Biochemist: The target is the eukaryotic G10 protein: MPRIRTTQTRPPPEGFEEIEPILEEYETKMRDAENETHEGKRKAESVWPIMRITHMRSRYIYDLFYKREAISRELYEWLLEQKYADAALIAKWKRLDAHLWNAYIALD

The starting nanobody, numbered sequentially like the target, is: QVQLVESGGGLVQAGGSLRLSCAASGSIFGIFLYGWYRQAPGKQRELVAVIFYGGETYYADSVEGRSTISSDNAKNTVYLQLSSLKPEDTAVYYCNAVKMSSLNTPDEEEYWGQGTQVTVSS

A model of the two together, with the target as the first chain:
Amino acid sequence: MPRIRTTQTRPPPEGFEEIEPILEEYETKMRDAENETHEGKRKAESVWPIMRITHMRSRYIYDLFYKREAISRELYEWLLEQKYADAALIAKWKRLDAHLWNAYIALD
Amino acid sequence: QVQLVESGGGLVQAGGSLRLSCAASGSIFGIFLYGWYRQAPGKQRELVAVIFYGGETYYADSVEGRSTISSDNAKNTVYLQLSSLKPEDTAVYYCNAVKMSSLNTPDEEEYWGQGTQVTVSS
């Protein structure tokens, strides 16, 4: 549904080209899930595949920036502005992972 | 590489309750999305409940209000509490895990347990 970029934005920052194919695969999965007919039809059952894909895409971007340090802050912030990831999920994950991080990093 | 083992199924009278457990083991590092599905004879497997990392949950309409999914991350175990059981709930219940931390591909690593039988008598 929300295919239209809502911002009159600057071109994508450097590095977008390397991850664009994977983001397009997520977009294709999202489109396919939106087009599927669900026999029996419940709201939860119709929404679940879309939510699953949104969580996975958001986690991919979170991991790229926070865990793998594979993209710049400029690209990361641009991806959030363009709604490639759910900022509320990422904020929650930052808190959860920081708790576990403190436990594991204490070994060093 | 991830193994899922369900337990807690059995025979129960209509109106009764059961708690199903799913223990995860093996290469369980990372973030997983856990779910319970069920399949009655001659029917398609259907979603029952899902729990996301961080605790957000979703339920199929047929079990909403009568089920609770929860997780104990320290034990790598996911639970499904079923109550007010009906004969229509009779099925094999499967635990499902999907690894969320994709590296370079959106392909999902998905794992299934062997299932546990729940039978609800009239």

How does it sit?

Structural biologist: Against a helical surface. Its CDR2 covers target Trp48, Met51 and His55 and reaches Trp93, while CDR3 runs across target Arg52 and Arg59 toward Tyr26. Structures and binding effects here are all computed from modelled interfaces, not measured.

Biochemist: Take valine in place of CDR2's Glu56, which grazes target Met51 and His55. Would you expect a better binder?

Structural biologist: No, a much worse one, with no reliable pose. Such light contacts don't explain the loss.

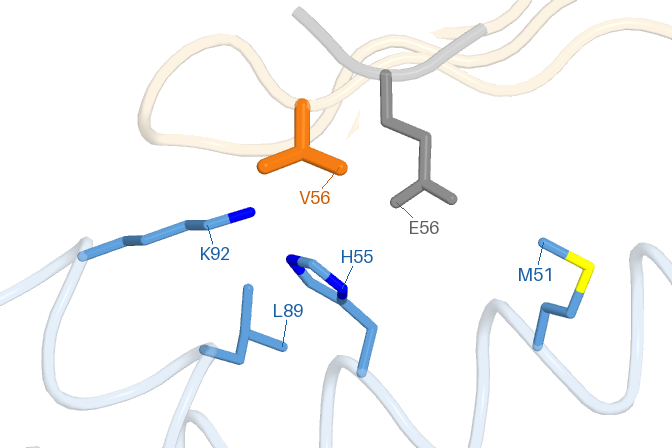
Valine in place of Glu56 near target Met51 and His55, with the old side chain gray, the new orange and target residues blue. Throughout, dashed lines are the polar contacts of just the one model drawn; the text counts only contacts that most of the models share.

Biochemist: In CDR2, Tyr53 rests on target Trp93 and Leu96 and hydrogen-bonds to Asp97; Gly54 brushes target Lys92 and Leu96. With tryptophan and arginine in their respective places, is predicted binding gained or reduced?

Structural biologist: Greatly reduced, and the placement becomes uncertain. Added bulk, or positive charge beside target Lys92, could be responsible.

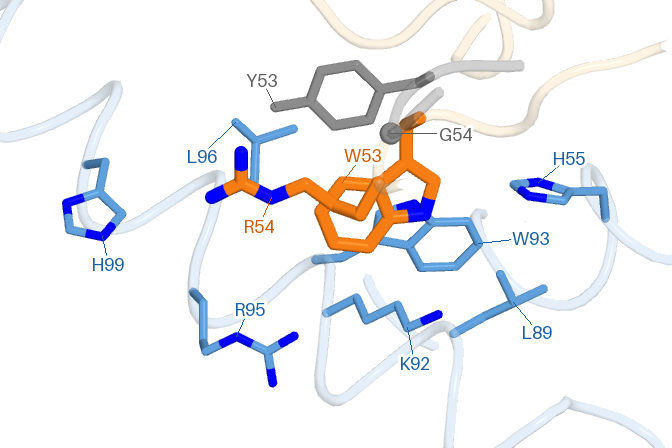
Tryptophan and arginine in place of Tyr53 and Gly54, near target Lys92, Trp93 and Leu96.

Biochemist: CDR3's Leu103 hydrogen-bonds through its backbone to target Arg68. Would asparagine there be predicted to bind less well than the reference, our best design so far?

Structural biologist: No, about as well. Asparagine only skims target Tyr60 and Arg68, so leucine's side chain probably contributes little.

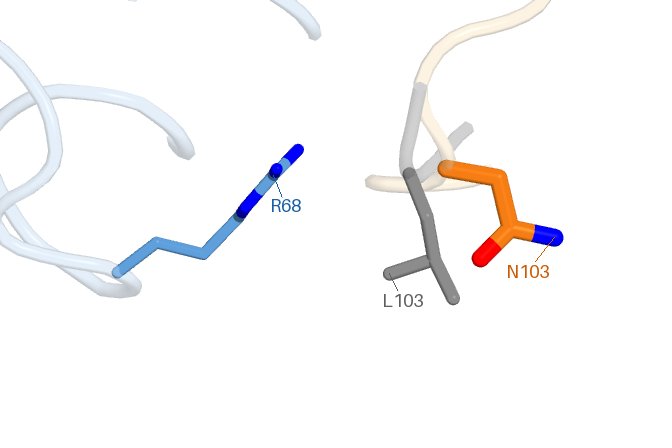
Asparagine in place of Leu103, beside target Arg68.

Biochemist: CDR2's Phe52 lies against target Trp48, Met51 and His55. In CDR3, Ser101 grazes target Arg59 and Asp63, and Asn104 target Ile22 and Arg68. True or false: tyrosine, aspartate and lysine, respectively, change predicted binding very little.

Structural biologist: False; it deteriorates sharply, leaving no dependable pose. An added hydroxyl and two new charges are all suspects.

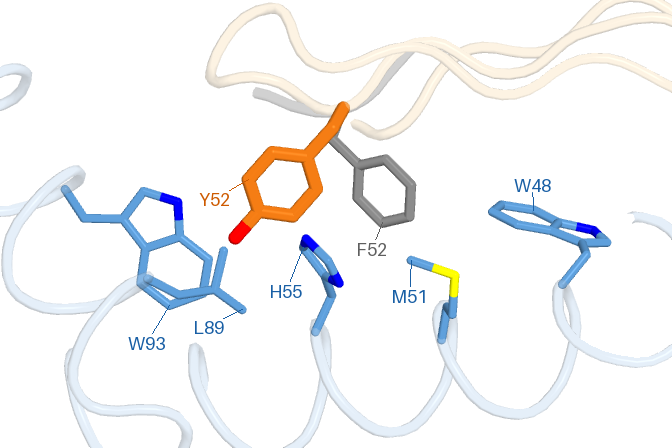
Tyrosine in place of Phe52, laid onto the reference pose near target Trp48, Met51 and His55.

Biochemist: Suppose tyrosine replaces both Phe52 and Asn104, and glutamate replaces CDR3's Val98, which touches target Arg52. A better binder, by prediction?

Structural biologist: No, far worse, again without a credible pose. Both variants share Tyr52, whose hydroxyl may fit poorly among nonpolar neighbours, but neither isolates it.

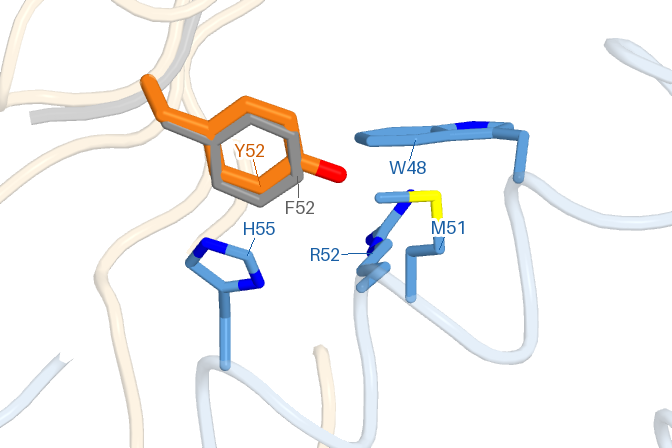
Tyrosine in place of Phe52, laid onto the reference pose near target Trp48, Met51, Arg52 and His55.

Biochemist: What about leucine in place of Phe52, against target Trp48, with aspartate in place of Gly54, near target Lys92? Is predicted binding gained or reduced?

Structural biologist: Reduced, and the pose is unresolved. Losing the flat ring or glycine's flexibility could each matter.

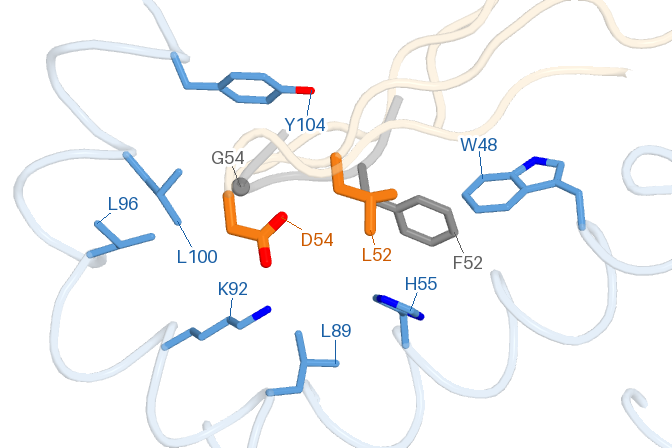
Leucine and aspartate in place of Phe52 and Gly54, near target Trp48, His55 and Lys92.

Biochemist: CDR3's Met100 contacts target His55, Arg59 and Trp93. Would arginine there, plus glycine in place of Leu103 by target Arg68, be expected to bind less well?

Structural biologist: No, better, and both carry forward. Arg100 lies along target Arg59 and forms a salt bridge with Asp63, despite Arg68's positive charge nearby. Gly103 keeps the backbone hydrogen bond. The bridge may help, though the substitutions came together.

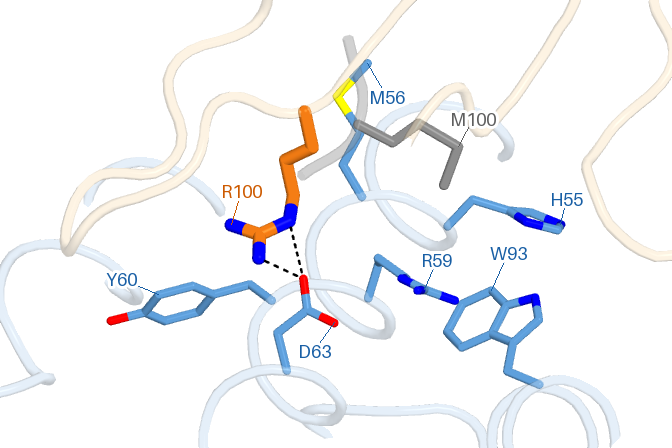
Arginine in place of Met100, near target Arg59, Tyr60 and Asp63.

Biochemist: CDR1's Phe32 now touches target Met56, and Tyr53 still meets target Trp93, Leu96 and Asp97. True or false: aspartate in place of both changes predicted binding very little.

Structural biologist: False; it deteriorates. Asp53 pairs with target Arg59, which Asp32 merely grazes. One salt bridge apparently cannot repay the packing of two rings.

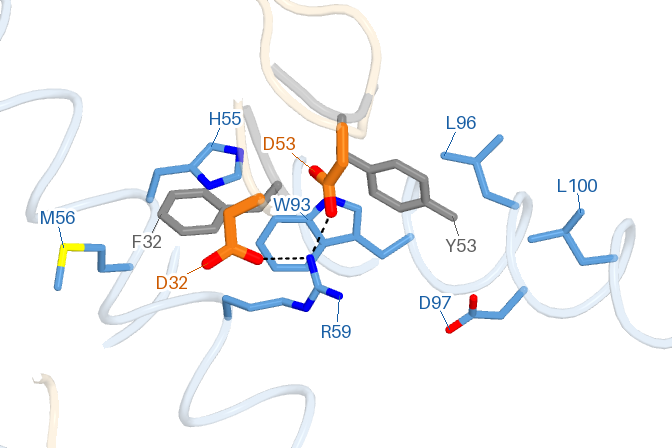
Aspartates in place of Phe32 and Tyr53, near target Met56, Arg59 and Trp93.

Biochemist: CDR1's Leu33 touches target Trp48. CDR2's Tyr58 covers target Val47, Trp48 and Met51 and hydrogen-bonds to Ala44's backbone. Would histidine and alanine there, respectively, with asparagine in place of Tyr53, give a better predicted binder?

Structural biologist: No, a much worse one that finds no settled pose. Stripping so much hydrophobic contact at once is the likely cause.

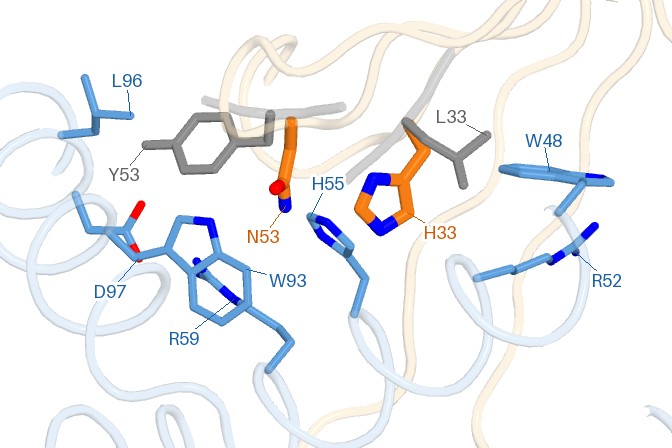
Histidine and asparagine in place of Leu33 and Tyr53, laid onto the reference pose near target Trp48 and Trp93.

Biochemist: CDR1's Phe29 has no consistent target contact. Is predicted binding gained or reduced with serine there?

Structural biologist: Neither; it's essentially unchanged. Serine makes no lasting contact either, so there seems little to lose.

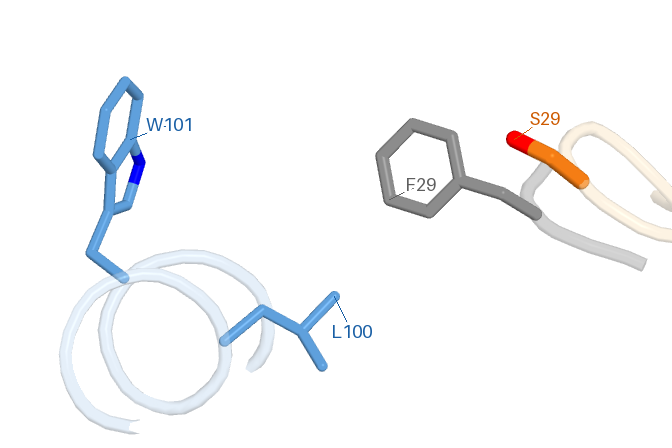
Serine in place of Phe29, with target Leu100 and Trp101.

Biochemist: Would valine in place of Arg100, which contacts target Arg59 and bridges to Asp63, be predicted to bind less well?

Structural biologist: Yes, much less well, with no trustworthy pose. Uncharged methionine held a pose, so valine's short, branched shape may matter more than the lost charge.

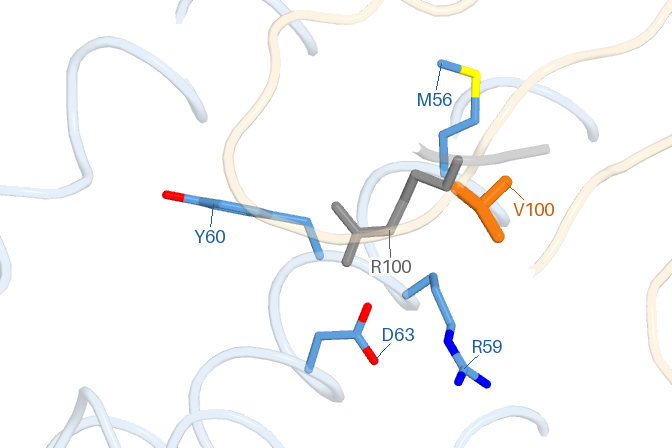
Valine in place of Arg100, near target Arg59 and Asp63.

Biochemist: True or false: phenylalanine in place of Tyr58, removing the hydroxyl beside target Ala44, changes predicted binding very little.

Structural biologist: False; it improves, and Phe58 joins the reference. The hydrogen bond goes, but the ring nestles against target Ala44, Val47, Trp48 and Met51. This patch seems to prefer a wholly nonpolar ring.

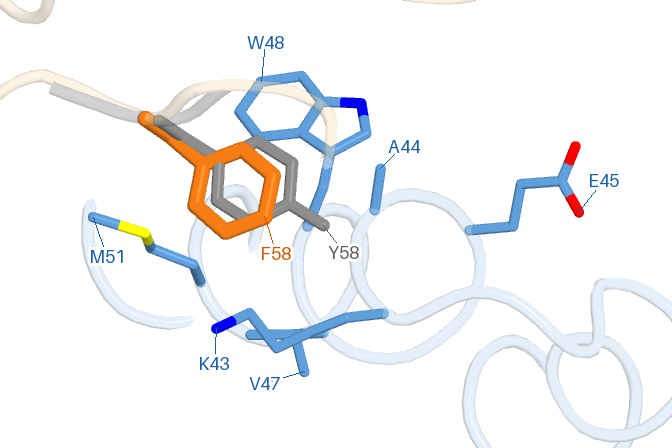
Phenylalanine in place of Tyr58, against target Ala44, Val47, Trp48 and Met51.

Biochemist: CDR2's Val50 also touches target Trp48. Should leucine there give a better predicted binder?

Structural biologist: No, a worse one. Leucine still reaches target Trp48, but the binder's Leu33 and Phe52 lose their hold on it. The larger side chain probably crowds them off.

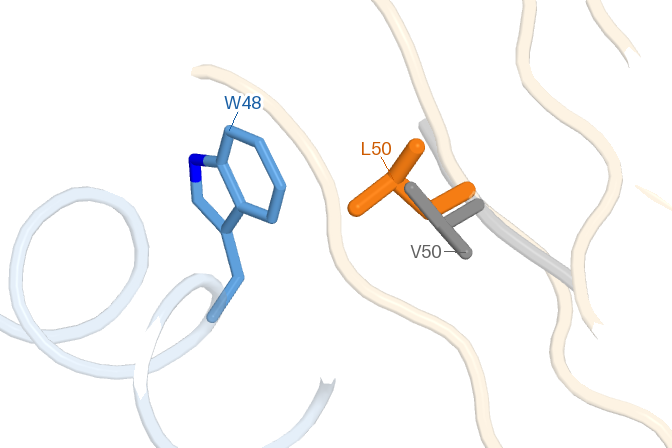
Leucine in place of Val50, against target Trp48.

Biochemist: Val98 touches target Arg52, Arg100 bridges to target Asp63, and Asn104 hydrogen-bonds to target Arg68. With isoleucine, tyrosine and phenylalanine, respectively, is predicted binding gained or reduced?

Structural biologist: Neither, so the reference stays. Ile98 adds target Met56, and Phe104 only brushes target Ile22. Tyr100 hydrogen-bonds to target His55 and lies against Met56, Arg59 and Trp93, so broad packing may compensate for the salt bridge.

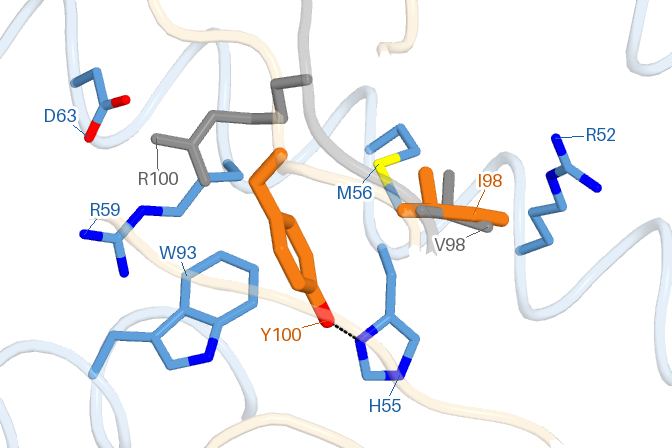
Isoleucine and tyrosine in place of Val98 and Arg100, near target Arg52, His55, Met56 and Arg59.

Biochemist: Tyr53 now contacts target Arg59, Trp93, Leu96, Asp97 and Leu100. Consider glycine there, isoleucine in place of Val98 by target Arg52, and leucine in place of Gly103, which grazes target Arg68. Would you expect weaker binding?

Structural biologist: No, about the same. All three new residues make slight contact at most, but the pose shifts, and the binder's Glu56 engages target His55 and Trp93. That rearrangement may offset the missing ring.

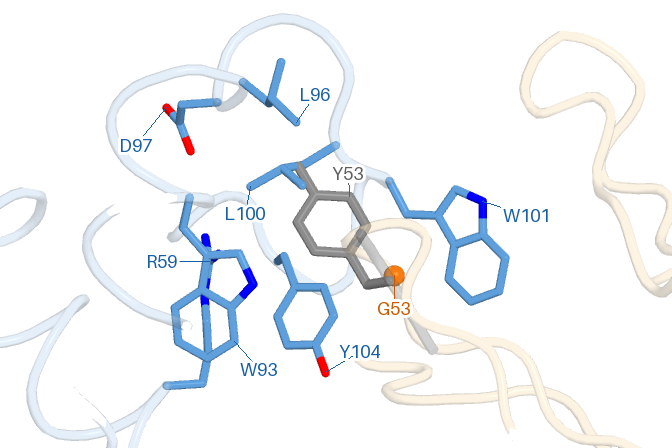
Glycine in place of Tyr53, near target Trp93, Leu96, Asp97 and Leu100.

Biochemist: True or false: leucine in place of Phe32, which rests on target Met56, changes predicted binding very little.

Structural biologist: False; it improves, giving a new reference. Leu32 contacts both target Met56 and Arg59, and the binder's Val98 now reaches Met56 too. A smaller, more flexible hydrophobe seems to fit more snugly.

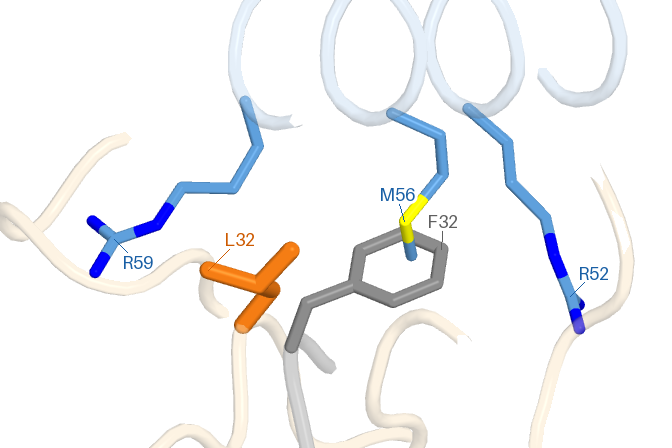
Leucine in place of Phe32, near target Arg52, Met56 and Arg59.

Biochemist: Here Phe29 touches target Leu100 and Tyr104, Val98 target Arg52 and Met56, and CDR3's Pro106 target Glu25, Tyr26 and Lys29. Would serine in place of Phe29, with alanine at the other two, give a better predicted binder?

Structural biologist: Yes, and all three are kept. Ser29 loses contact, Ala98 only grazes its neighbours, and Ala106 retains target Glu25 and Tyr26. The binder's Leu33 gains target Arg52, but the contacts don't clearly explain the improvement.

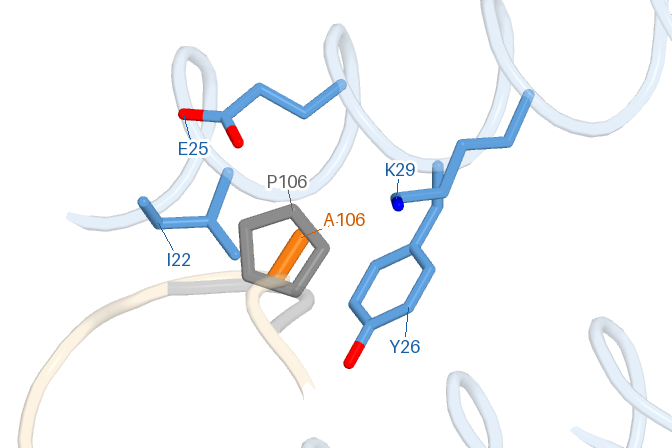
Alanine in place of Pro106, near target Glu25, Tyr26 and Lys29.

Biochemist: Gly54 lightly touches target Lys92 and Leu96, as Ala98 does target Arg52 and Met56. With isoleucine and phenylalanine, respectively, is predicted binding gained or reduced?

Structural biologist: Greatly reduced. Ile54 presses on target Leu89, Lys92 and Trp93, and Phe98 on target Trp48 and Arg52. However, the binder's Glu56 and Asn104 lose hydrogen bonds to target His55 and Tyr60. The bulk may wedge the surfaces out of register.

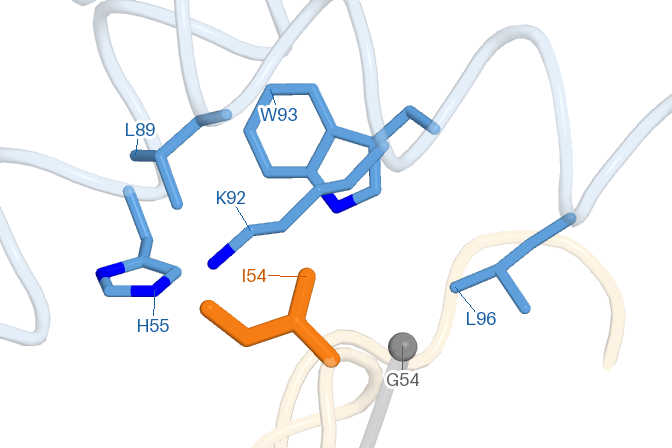
Isoleucine in place of Gly54, near target Leu89, Lys92 and Trp93.

Biochemist: Restore phenylalanine in place of Leu32, on target Met56 and Arg59, and valine in place of Ala98. Add serine in place of CDR3's Thr105, which skims target Ile22, Tyr26 and Tyr60. Would predicted binding be weaker?

Structural biologist: Yes, far weaker, with no convincing pose. Earlier references accommodated Phe32 and Val98, so Ser105 or the combination may be responsible.

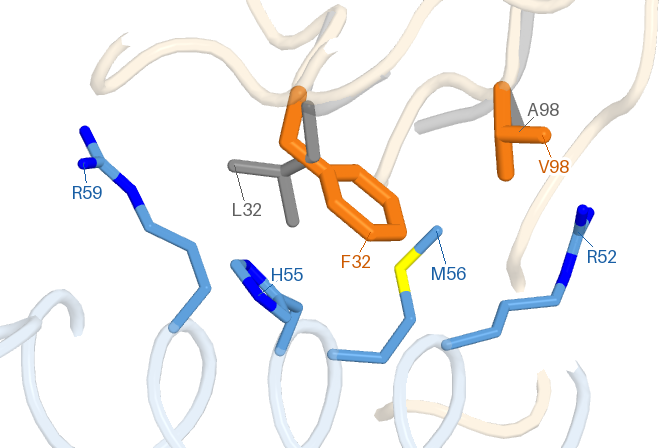
Phenylalanine and valine in place of Leu32 and Ala98, laid onto the reference pose near target Arg52, Met56 and Arg59.

Biochemist: Which design comes out best?

Structural biologist: The one carrying Ser29, Leu32, Phe58, Ala98, Arg100, Gly103 and Ala106. Its interface is confidently modelled, and it is predicted to bind far better than the starting nanobody.

Its sequence is: QVQLVESGGGLVQAGGSLRLSCAASGSISGILLYGWYRQAPGKQRELVAVIFYGGETFYADSVEGRSTISSDNAKNTVYLQLSSLKPEDTAVYYCNAAKRSSGNTADEEEYWGQGTQVTVSS

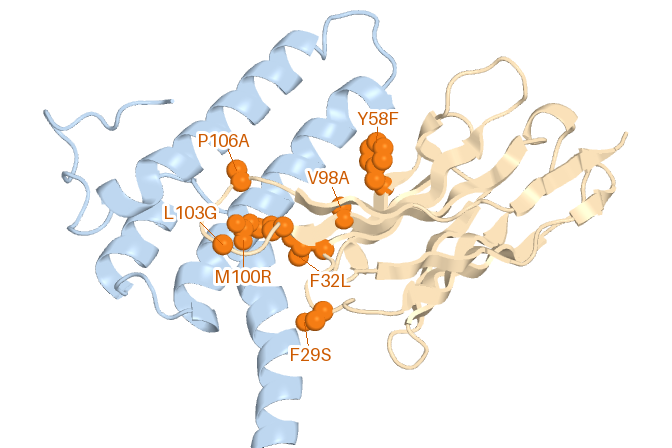
The final complex, target pale blue and binder pale orange, with side chains that differ from the start as orange spheres.

Biochemist: So what does this target want?

Structural biologist: The predictions favor closely fitted nonpolar side chains around target Trp48 and Met51, supplied by the binder's Leu33, Leu47, Val50, Phe52 and Phe58. Leucine suits binder position 32, against target Met56 and Arg59. The binder's Tyr53 covers target Trp93 and Leu96, though a shifted pose manages without it.

Binder position 100 favors a long or large side chain. In the final model, its arginine lies against target Met56, Arg59 and Tyr60 and hydrogen-bonds to Tyr26, without the earlier salt bridge. Among polar contacts, the binder's Glu108 and Glu110 pair with target Arg52, while its Glu56 and Asn104 hydrogen-bond to target His55 and Tyr60.

On the binder, the predictions argue against leucine at 50 and valine at 56 or 100. Every variant replacing Phe52 or Gly54 also fares worse, though always alongside other substitutions. Around this hydrophobic patch, fit appears to count for more than added bulk.